# Mutations in a nanobody designed against a HalOD1 protein

The target was a HalOD1 output domain-containing protein from Haloarculaceae.

Target sequence: MEHPKTLATSAEFVESVSPLEFDTESESFRATYHSGHDSTSLAVIAVVATALDREPQNLTPLQSVIEVDALDILMGSSTGPSNCDRISFAYHGFELTVTNEGVIKATSSRE

Starting nanobody, numbered sequentially: DVQLVESGGGLVQPGGSLRLSCAASESSFGNYIMAWYRQGPGEQRELVAVILGTRRTFYADSVKGRFTISRDNAKNMVYLLMSNLRPEDTAVYYCNRLFGSPWGQGTQVTVSS

The predicted pose of the binder on its target:
Amino acid sequence: MEHPKTLATSAEFVESVSPLEFDTESESFRATYHSGHDSTSLAVIAVVATALDREPQNLTPLQSVIEVDALDILMGSSTGPSNCDRISFAYHGFELTVTNEGVIKATSSRE
Amino acid sequence: DVQLVESGGGLVQPGGSLRLSCAASESSFGNYIMAWYRQGPGEQRELVAVILGTRRTFYADSVKGRFTISRDNAKNMVYLLMSNLRPEDTAVYYCNRLFGSPWGQGTQVTVSS
């Protein structure tokens, strides 16, 4: 039976996501999460929602820009570092970079 | 297509305070991450402060503890309260959305004894 909780349960749906940091010199947001326990796709949504000060349900669906099941499998600790060290993609005007060590970085999607 | 008008600059003595204002013409203002930048004589423009919606703020190390960014989304305004001003804070101050262009004219802040 599917879990009734939606991604809209913001504060509790990804507890391992660190406080969002912003580096003014590189103009980038950064956070960490526990990739072995928490979903990478939900962590990405939490970071972007926090950066934009928007509820997760008000974001463009992440699955419209990347295959979320593949993201979660590739970045999860069960797939190991040898499968994929990092993935980068555009989302909500950010260039997101996610590493297999649980780092999420968001910069301008503009070069 | 966002028009930004900075104001509130002026001449102030070291240790003094100023409050800068930024008026935006865009009705979707609350959807933007807003920032203050500054450019001193002969220097590159640098990011000073960032504000997300109404939730979080971030500051350059050089101004942390002295400057406060805030916003009023109903009025489409962003503010920068500058306290304990130093001569090195002398610059033209600009507001913009984070990663945004074009730039307004800015507002001059001069801190001199």

All structures and effects described here were computed from predictions of the interface rather than measured.

## 1. Val50Leu and Phe99Trp

In the starting nanobody, Val50 of CDR2 touched target Phe22, and Phe99 of CDR3 lay against target Glu27, Thr107 and Ser108. Together, the mutations were predicted to stabilize the complex, and the variant became the parent. Leu50 additionally reached target Phe29. Trp99 kept the old contacts, added target Phe29 and Phe94, and hydrogen-bonded to the target's Glu27 backbone; framework Tyr37 also bonded to Glu27. The indole's larger surface and NH donor probably helped, although neither mutation was tested alone.

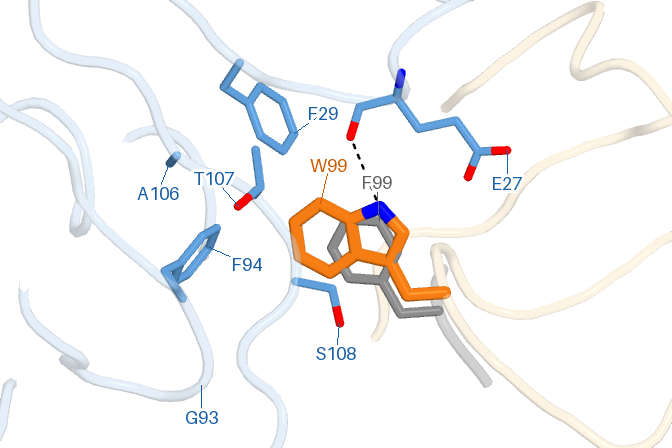
Phe99Trp (old side chain gray, new orange, target blue), with target Glu27, Phe29, Phe94, Thr107 and Ser108. The close-ups each come from a single predicted structure, whose polar contacts are dashed; only those that persist from model to model count as bonds in the text.

## 2. Thr54Ser and Arg56Tyr

In CDR2, Thr54 contacted target Asp53 and formed a backbone hydrogen bond with it, while Arg56 bonded to the backbone of target Leu20. The variant was expected to be a weaker binder and was dropped. Ser54 kept the hydrogen bond but not the packing, and Tyr56 made no lasting contact. Losing the bond to Leu20 was a plausible cause.

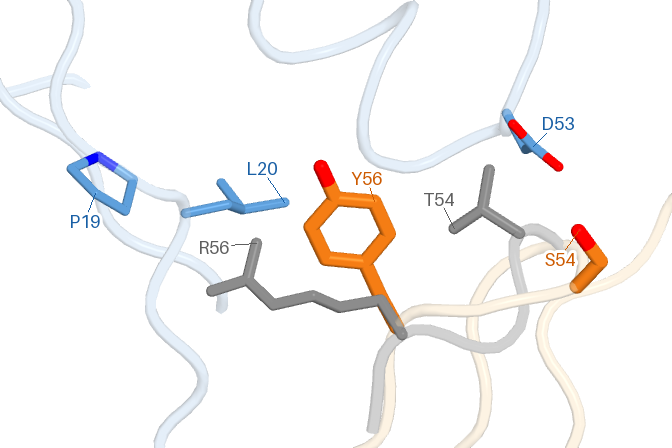
Thr54Ser and Arg56Tyr, with target Pro19, Leu20 and Asp53.

## 3. Thr54Arg and Trp99Phe

Thr54 rested on target Asp53, and Trp99 spanned the target strands around Glu27 and Phe94. These mutations were predicted to destabilize the complex severely, so the parent stayed. No reliable binding geometry emerged. Phenylalanine lacks the indole donor, but the arginine may also have interfered.

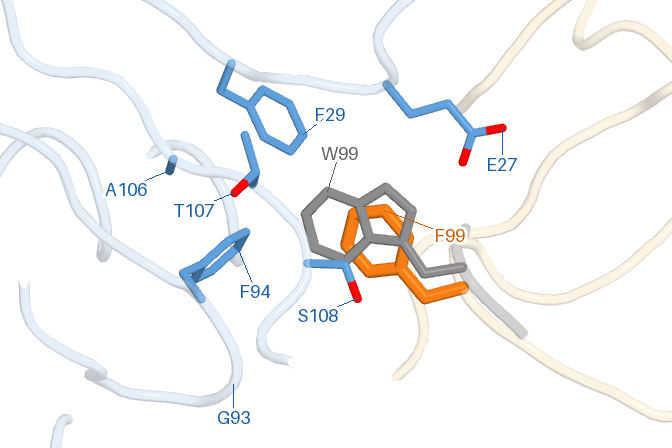
Trp99Phe, with target Glu27, Phe29, Phe94, Thr107 and Ser108.

## 4. Gly53Glu and Arg56Val

Gly53 of CDR2 only grazed target Asp53, whereas Arg56 hydrogen-bonded to target Leu20. A weaker binder was expected, and neither mutation was kept. Glu53 merely brushed target Leu52 and Asp53, and Val56 had no consistent partner. The lost bond, or an acid placed near Asp53, could have been responsible.

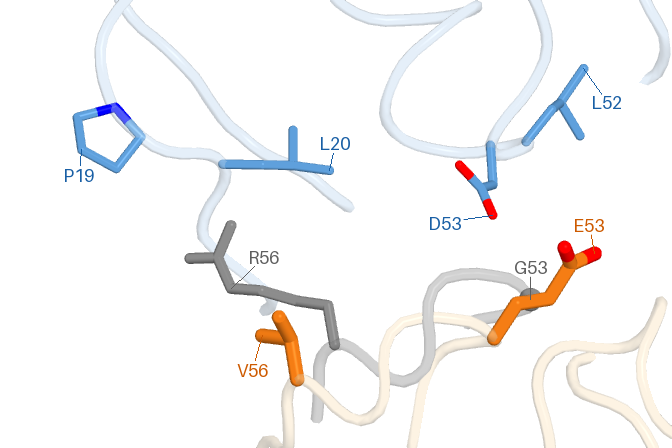
Gly53Glu and Arg56Val, with target Pro19, Leu20, Leu52 and Asp53.

## 5. Ile33Phe and Arg56Val

Ile33 of CDR1 leaned on target Phe29, and Arg56 held the backbone of target Leu20. The pair was predicted to destabilize the complex and was discarded. Phe33 extended to target Ala51, Leu52 and Phe94, but Val56 only skimmed target Thr50 and Asp53, and binder Thr54 stopped packing against Asp53. The added nonpolar contact apparently did not offset the losses in CDR2.

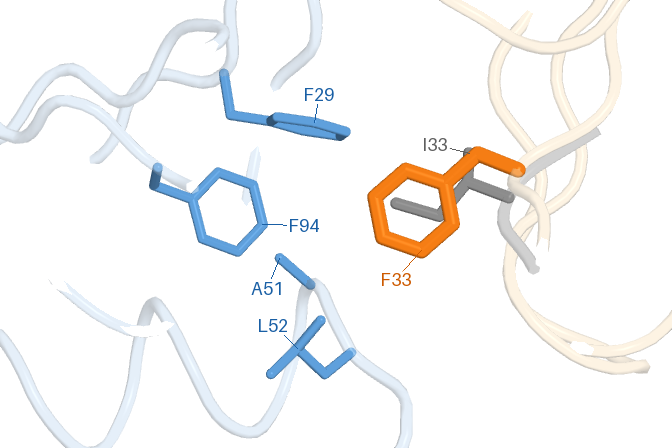
Ile33Phe, with target Phe29, Ala51, Leu52 and Phe94.

## 6. Trp99Phe and Ser101Gly

Within CDR3, Trp99 bonded to target Glu27 and covered the nearby aromatic rings, while Ser101 had no regular contact. This variant was expected to be a much weaker binder than the parent, which was retained. It could not be placed on the target with confidence. Loss of the indole was a likely factor, and glycine may have loosened the loop.

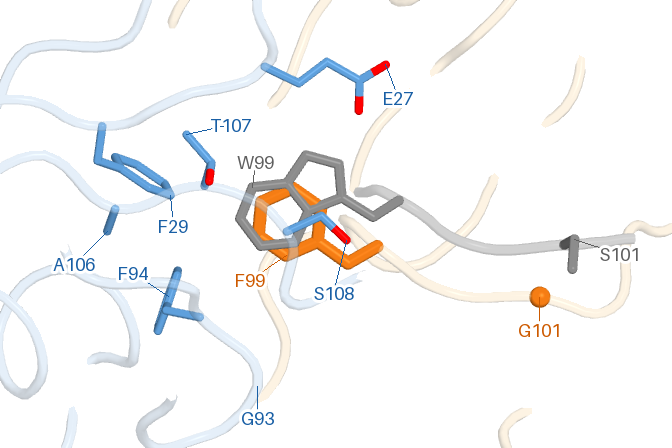
Trp99Phe and Ser101Gly, with target Glu27, Phe29, Phe94, Thr107 and Ser108.

## 7. Thr54Ser and Phe58Tyr

Thr54 engaged target Asp53, and Phe58 of CDR2 lay along target Leu20, Glu21 and Phe22. The variant was expected to be a stronger binder and became the parent. Ser54 preserved both packing and backbone bonding to Asp53. Tyr58 kept the ring contacts and added a hydrogen bond to the Leu20 backbone, making its hydroxyl the likelier source of the gain.

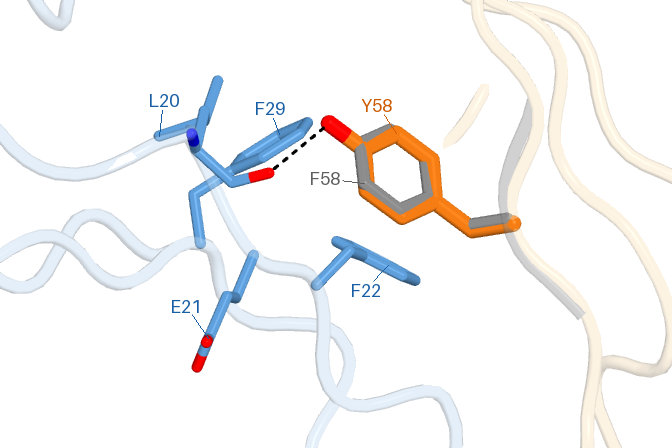
Phe58Tyr, with target Leu20, Glu21, Phe22 and Phe29.

## 8. Ser54Tyr and Trp99Ser

Ser54 met target Asp53, and Trp99 touched target Glu27, Phe94, Thr107 and Ser108. The mutations were predicted to destabilize the complex greatly and were not adopted. The binding arrangement was too uncertain to assign contacts. Serine presumably could not fill the indole's space, and tyrosine may have crowded the target loop.

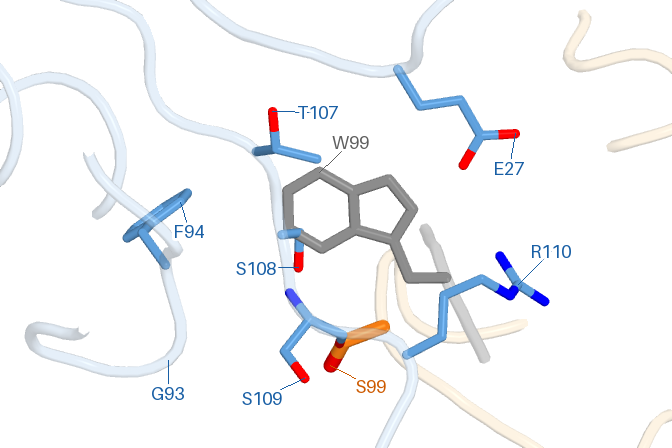
Trp99Ser, with target Glu27, Phe94, Thr107 and Ser108.

## 9. Leu50Val and Gly53Pro

Leu50 contacted target Phe22 and Phe29, while Gly53 scarcely reached target Asp53. Restoring valine and introducing proline was predicted to stabilize the complex, and both were carried forward. Val50 touched only Phe22, and Pro53 lightly met target Ala51, Leu52 and Asp53. Binder Tyr58 gained target Phe29, while binder Ser54 lost its backbone bond. These contacts did not clearly explain the gain; proline may have stiffened CDR2 in a suitable shape.

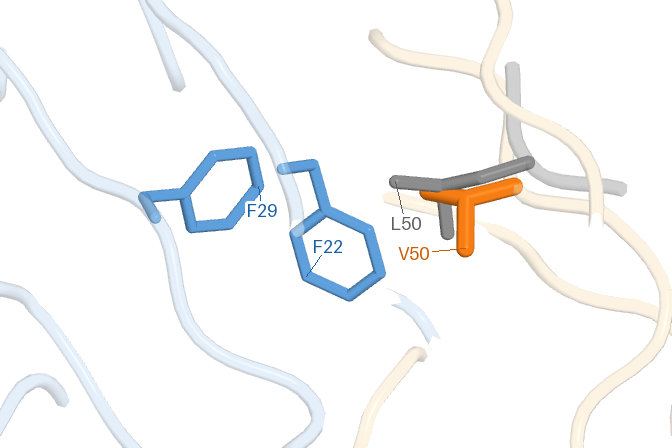
Leu50Val, with target Phe22 and Phe29.

## 10. Arg56Tyr and Thr57Ser

In this parent, Arg56 only grazed target Leu20, and its CDR2 neighbor Thr57 had no persistent contact. A stronger binder was expected, and the variant replaced the parent. Neither new residue consistently touched the target, leaving the gain unexplained. Arginine may have been easier to replace than in variant 2 because Tyr58 now made the bond to Leu20.

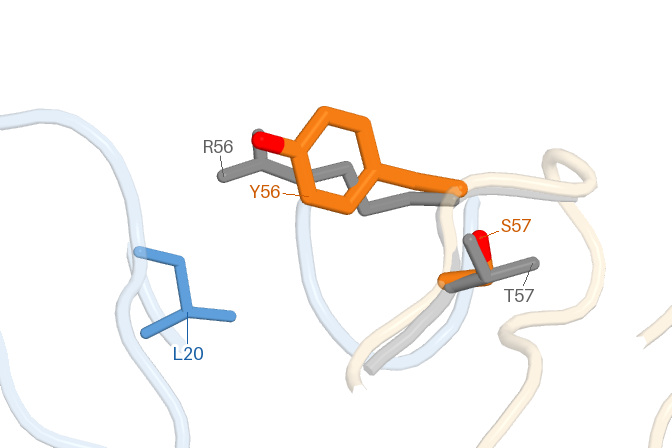
Arg56Tyr and Thr57Ser, with target Leu20.

## 11. Pro53Ser and Ser54Asn

Pro53 now sat against target Leu52, at the end of a helix, and Ser54 against the adjacent Asp53. Their replacement was predicted to destabilize the complex sharply, leaving the parent in place. Ser53 only brushed Asp53, and Asn54 made no stable contact. The loop probably lost both rigidity and its nonpolar fit to the helix.

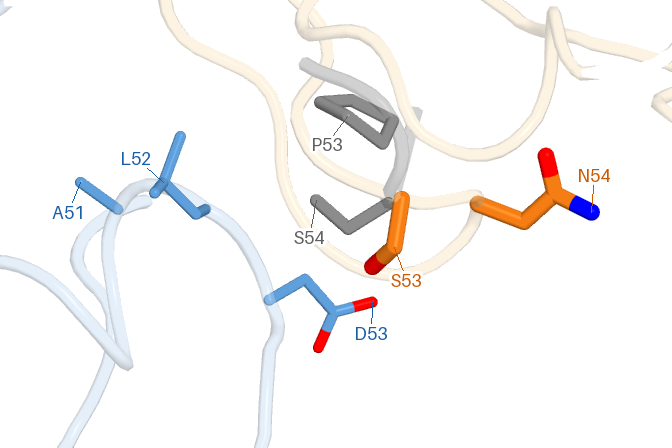
Pro53Ser and Ser54Asn, with target Ala51, Leu52 and Asp53.

## 12. Pro53Ile and Tyr58Phe

Pro53 touched target Leu52; Tyr58 bonded to target Leu20 and also covered Glu21, Phe22 and Phe29. The variant was expected to be a weaker binder and was set aside. Ile53 contacted target Leu52 and Asp53, but Phe58 retained only Glu21 and Phe22. Loss of the hydroxyl, of proline's constraint, or of both could account for the decline.

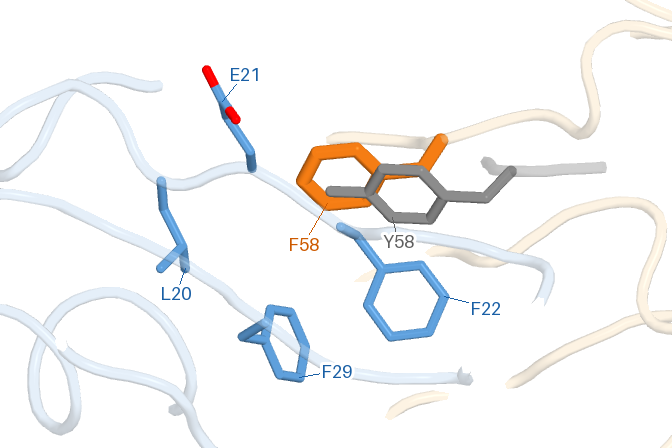
Tyr58Phe, with target Leu20, Glu21, Phe22 and Phe29.

## 13. Phe29Ile and Gly30Ser

The binder's own Phe29 and Gly30, in CDR1, had no sustained contact with the target. Their mutation was predicted to leave the stability of the complex about unchanged, and the parent was kept. The new residues also stayed out of the interface, which probably explained the tolerance.

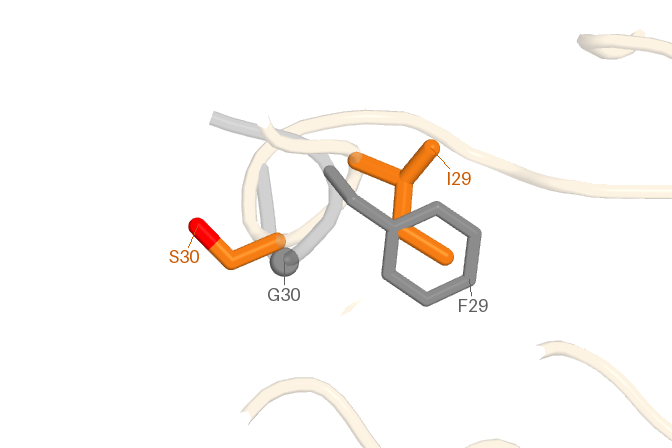
Binder Phe29Ile and Gly30Ser, with no target residue near enough to draw.

## 14. Pro53Ala and Tyr58Trp

Pro53 rested on target Leu52, and Tyr58 linked the target's Leu20 backbone to the patch around Phe22. A far weaker binder was expected, and the variant was dropped. Its position on the target remained uncertain. Tryptophan may have been too bulky or unable to reproduce the hydroxyl's bond, while alanine may have relaxed the loop.

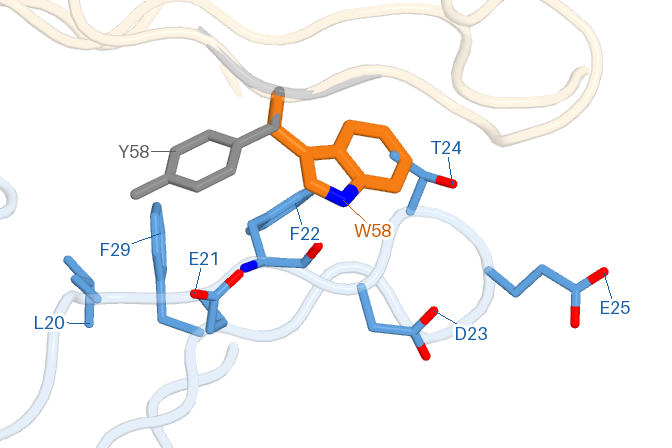
Tyr58Trp, with the variant overlaid on the parent's pose beside target Leu20, Glu21, Phe22 and Phe29.

## 15. Ser54Asn and Tyr58Phe

Ser54 adjoined target Asp53, and Tyr58 hydrogen-bonded to target Leu20. The combination was predicted to destabilize the complex substantially and was not retained. Asn54 still touched Asp53, and Phe58 kept target Glu21, Phe22 and Phe29 but lost Leu20. Binder Pro53 also left target Leu52, suggesting a disturbance of CDR2 beyond the missing bond.

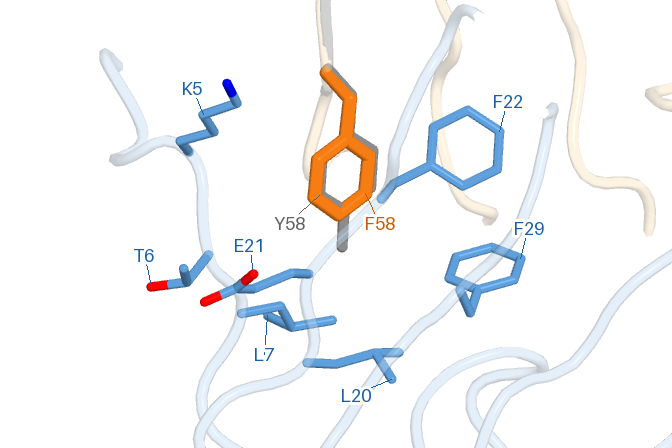
Tyr58Phe, with the parent overlaid on the variant's pose beside target Leu20, Glu21, Phe22 and Phe29.

## 16. Asn31Asp and Trp99Val

Asn31 of CDR1 had no regular partner, whereas Trp99 contacted target Glu27, Phe29, Phe94, Thr107 and Ser108. The variant was expected to be a weaker binder, so the parent stood. The nanobody shifted: Val99 touched only Thr107, and Asp31 formed a salt bridge with target Arg54. Binder Tyr32 gained target Gly93, and binder Ile33 gained target Ala106 and Thr107. Meanwhile, framework Tyr37 lost its bond to target Glu27, and framework Leu47 left target Thr24 and Glu27. The new CDR1 contacts seemed to compensate only partly.

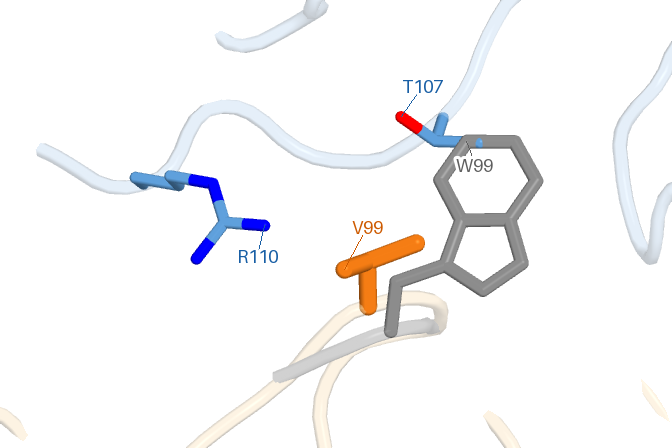
Trp99Val, with the parent overlaid on the variant's pose beside target Thr107 and Arg110.

## 17. Leu52Val and Pro53Arg

The binder's Leu52, in CDR2, touched target Phe29, and Pro53 touched the target's Leu52. These mutations were predicted to destabilize the complex heavily and were discarded. Val52 instead met target Ala51, Leu52 and Asp53. Arg53 bonded to the Asp53 backbone, and binder Arg55 formed a salt bridge with that residue. However, Arg53 lay near the like-charged target Arg54, binder Tyr58 lost its bond to target Leu20, and binder Trp99 left target Phe29. Repulsion and these losses probably outweighed the new polar contacts.

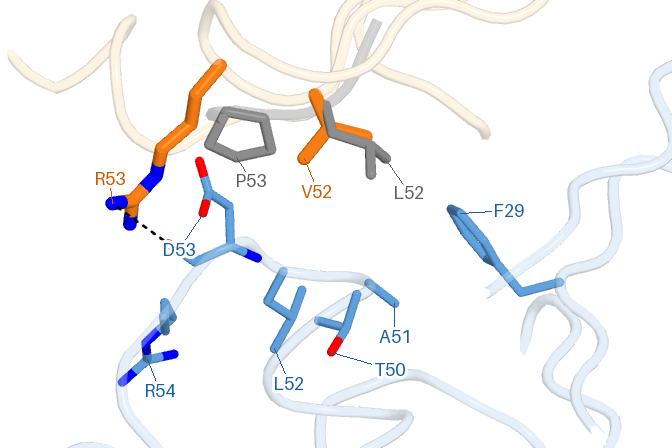
Leu52Val and Pro53Arg, with target Phe29, Ala51, Leu52, Asp53 and Arg54.

## 18. Pro53Phe and Leu98Tyr

Pro53 met target Leu52, and Leu98 of CDR3 nestled against target Phe22 and Phe29. The result was expected to be a much weaker binder and was not kept. No dependable structure of the complex emerged. Either aromatic ring may have overfilled a site suited to a smaller side chain.

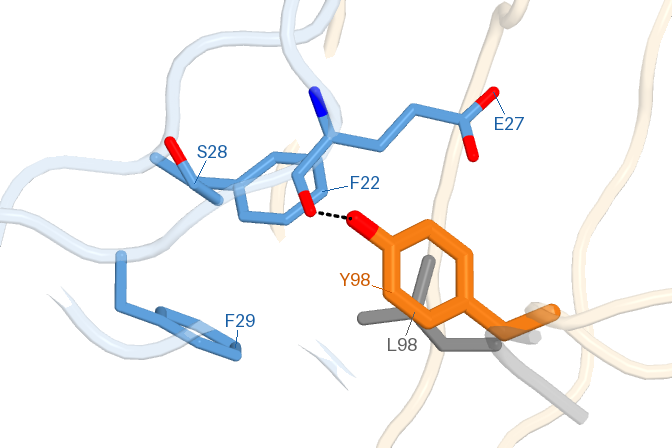
Leu98Tyr, with target Phe22, Glu27, Ser28 and Phe29.

## 19. Asn31Asp and Pro53Asn

Asn31 made no lasting contact, while Pro53 lay against target Leu52. The pair was predicted to destabilize the complex severely, and the parent remained. The variant's contacts could not be assigned reliably. A flexible, polar residue at position 53 plausibly suited the leucine poorly, although Asp31 may have contributed.

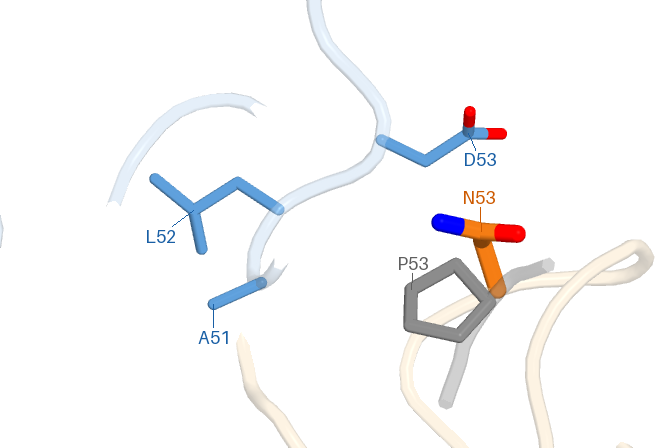
Pro53Asn, with target Ala51, Leu52 and Asp53.

## Final design and target preferences

Variant 10 was the best design overall and was expected to be a far stronger binder than the start, with a confidently predicted interface. It carried Gly53Pro, Thr54Ser, Arg56Tyr, Thr57Ser, Phe58Tyr and Phe99Trp; position 50 had returned to valine.

Final sequence: DVQLVESGGGLVQPGGSLRLSCAASESSFGNYIMAWYRQGPGEQRELVAVILPSRYSYYADSVKGRFTISRDNAKNMVYLLMSNLRPEDTAVYYCNRLWGSPWGQGTQVTVSS

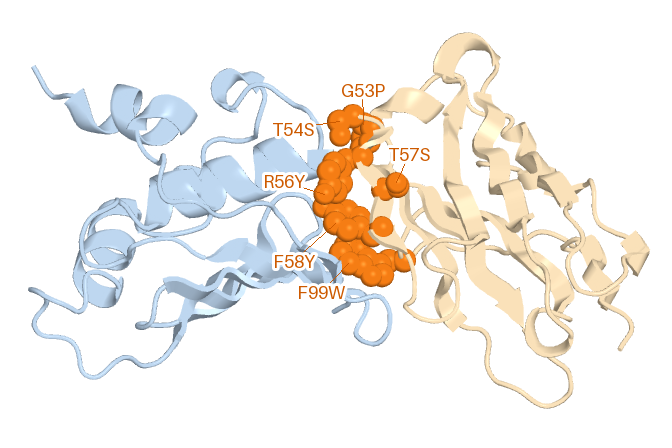
The final complex, with the target pale blue, the binder pale orange and side chains that differ from the start as orange spheres.

The predictions favored a nonpolar face over target Phe22 and Phe29, supplied by binder Ile33, Leu47, Val50, Leu52 and Leu98. Alongside it, they favored aromatic residues that also hydrogen-bond to the target backbone: Trp99 at Glu27 and Tyr58 at Leu20. Framework Tyr37 added a bond to Glu27. Against target Leu52 and Asp53, the preferred loop had a rigid Pro53 followed by a small Ser54. Binder Arg56 appeared dispensable once Tyr58 held Leu20, and binder positions 29 and 30 tolerated the mutations tried.

The predictions disfavored every variant that replaced Trp99, Tyr58 or Pro53, including those that gained salt bridges, as well as those with aromatic rings at binder position 33 or 98 or with larger residues at 54. Because mutations always came in pairs, these preferences for individual positions remained inferences.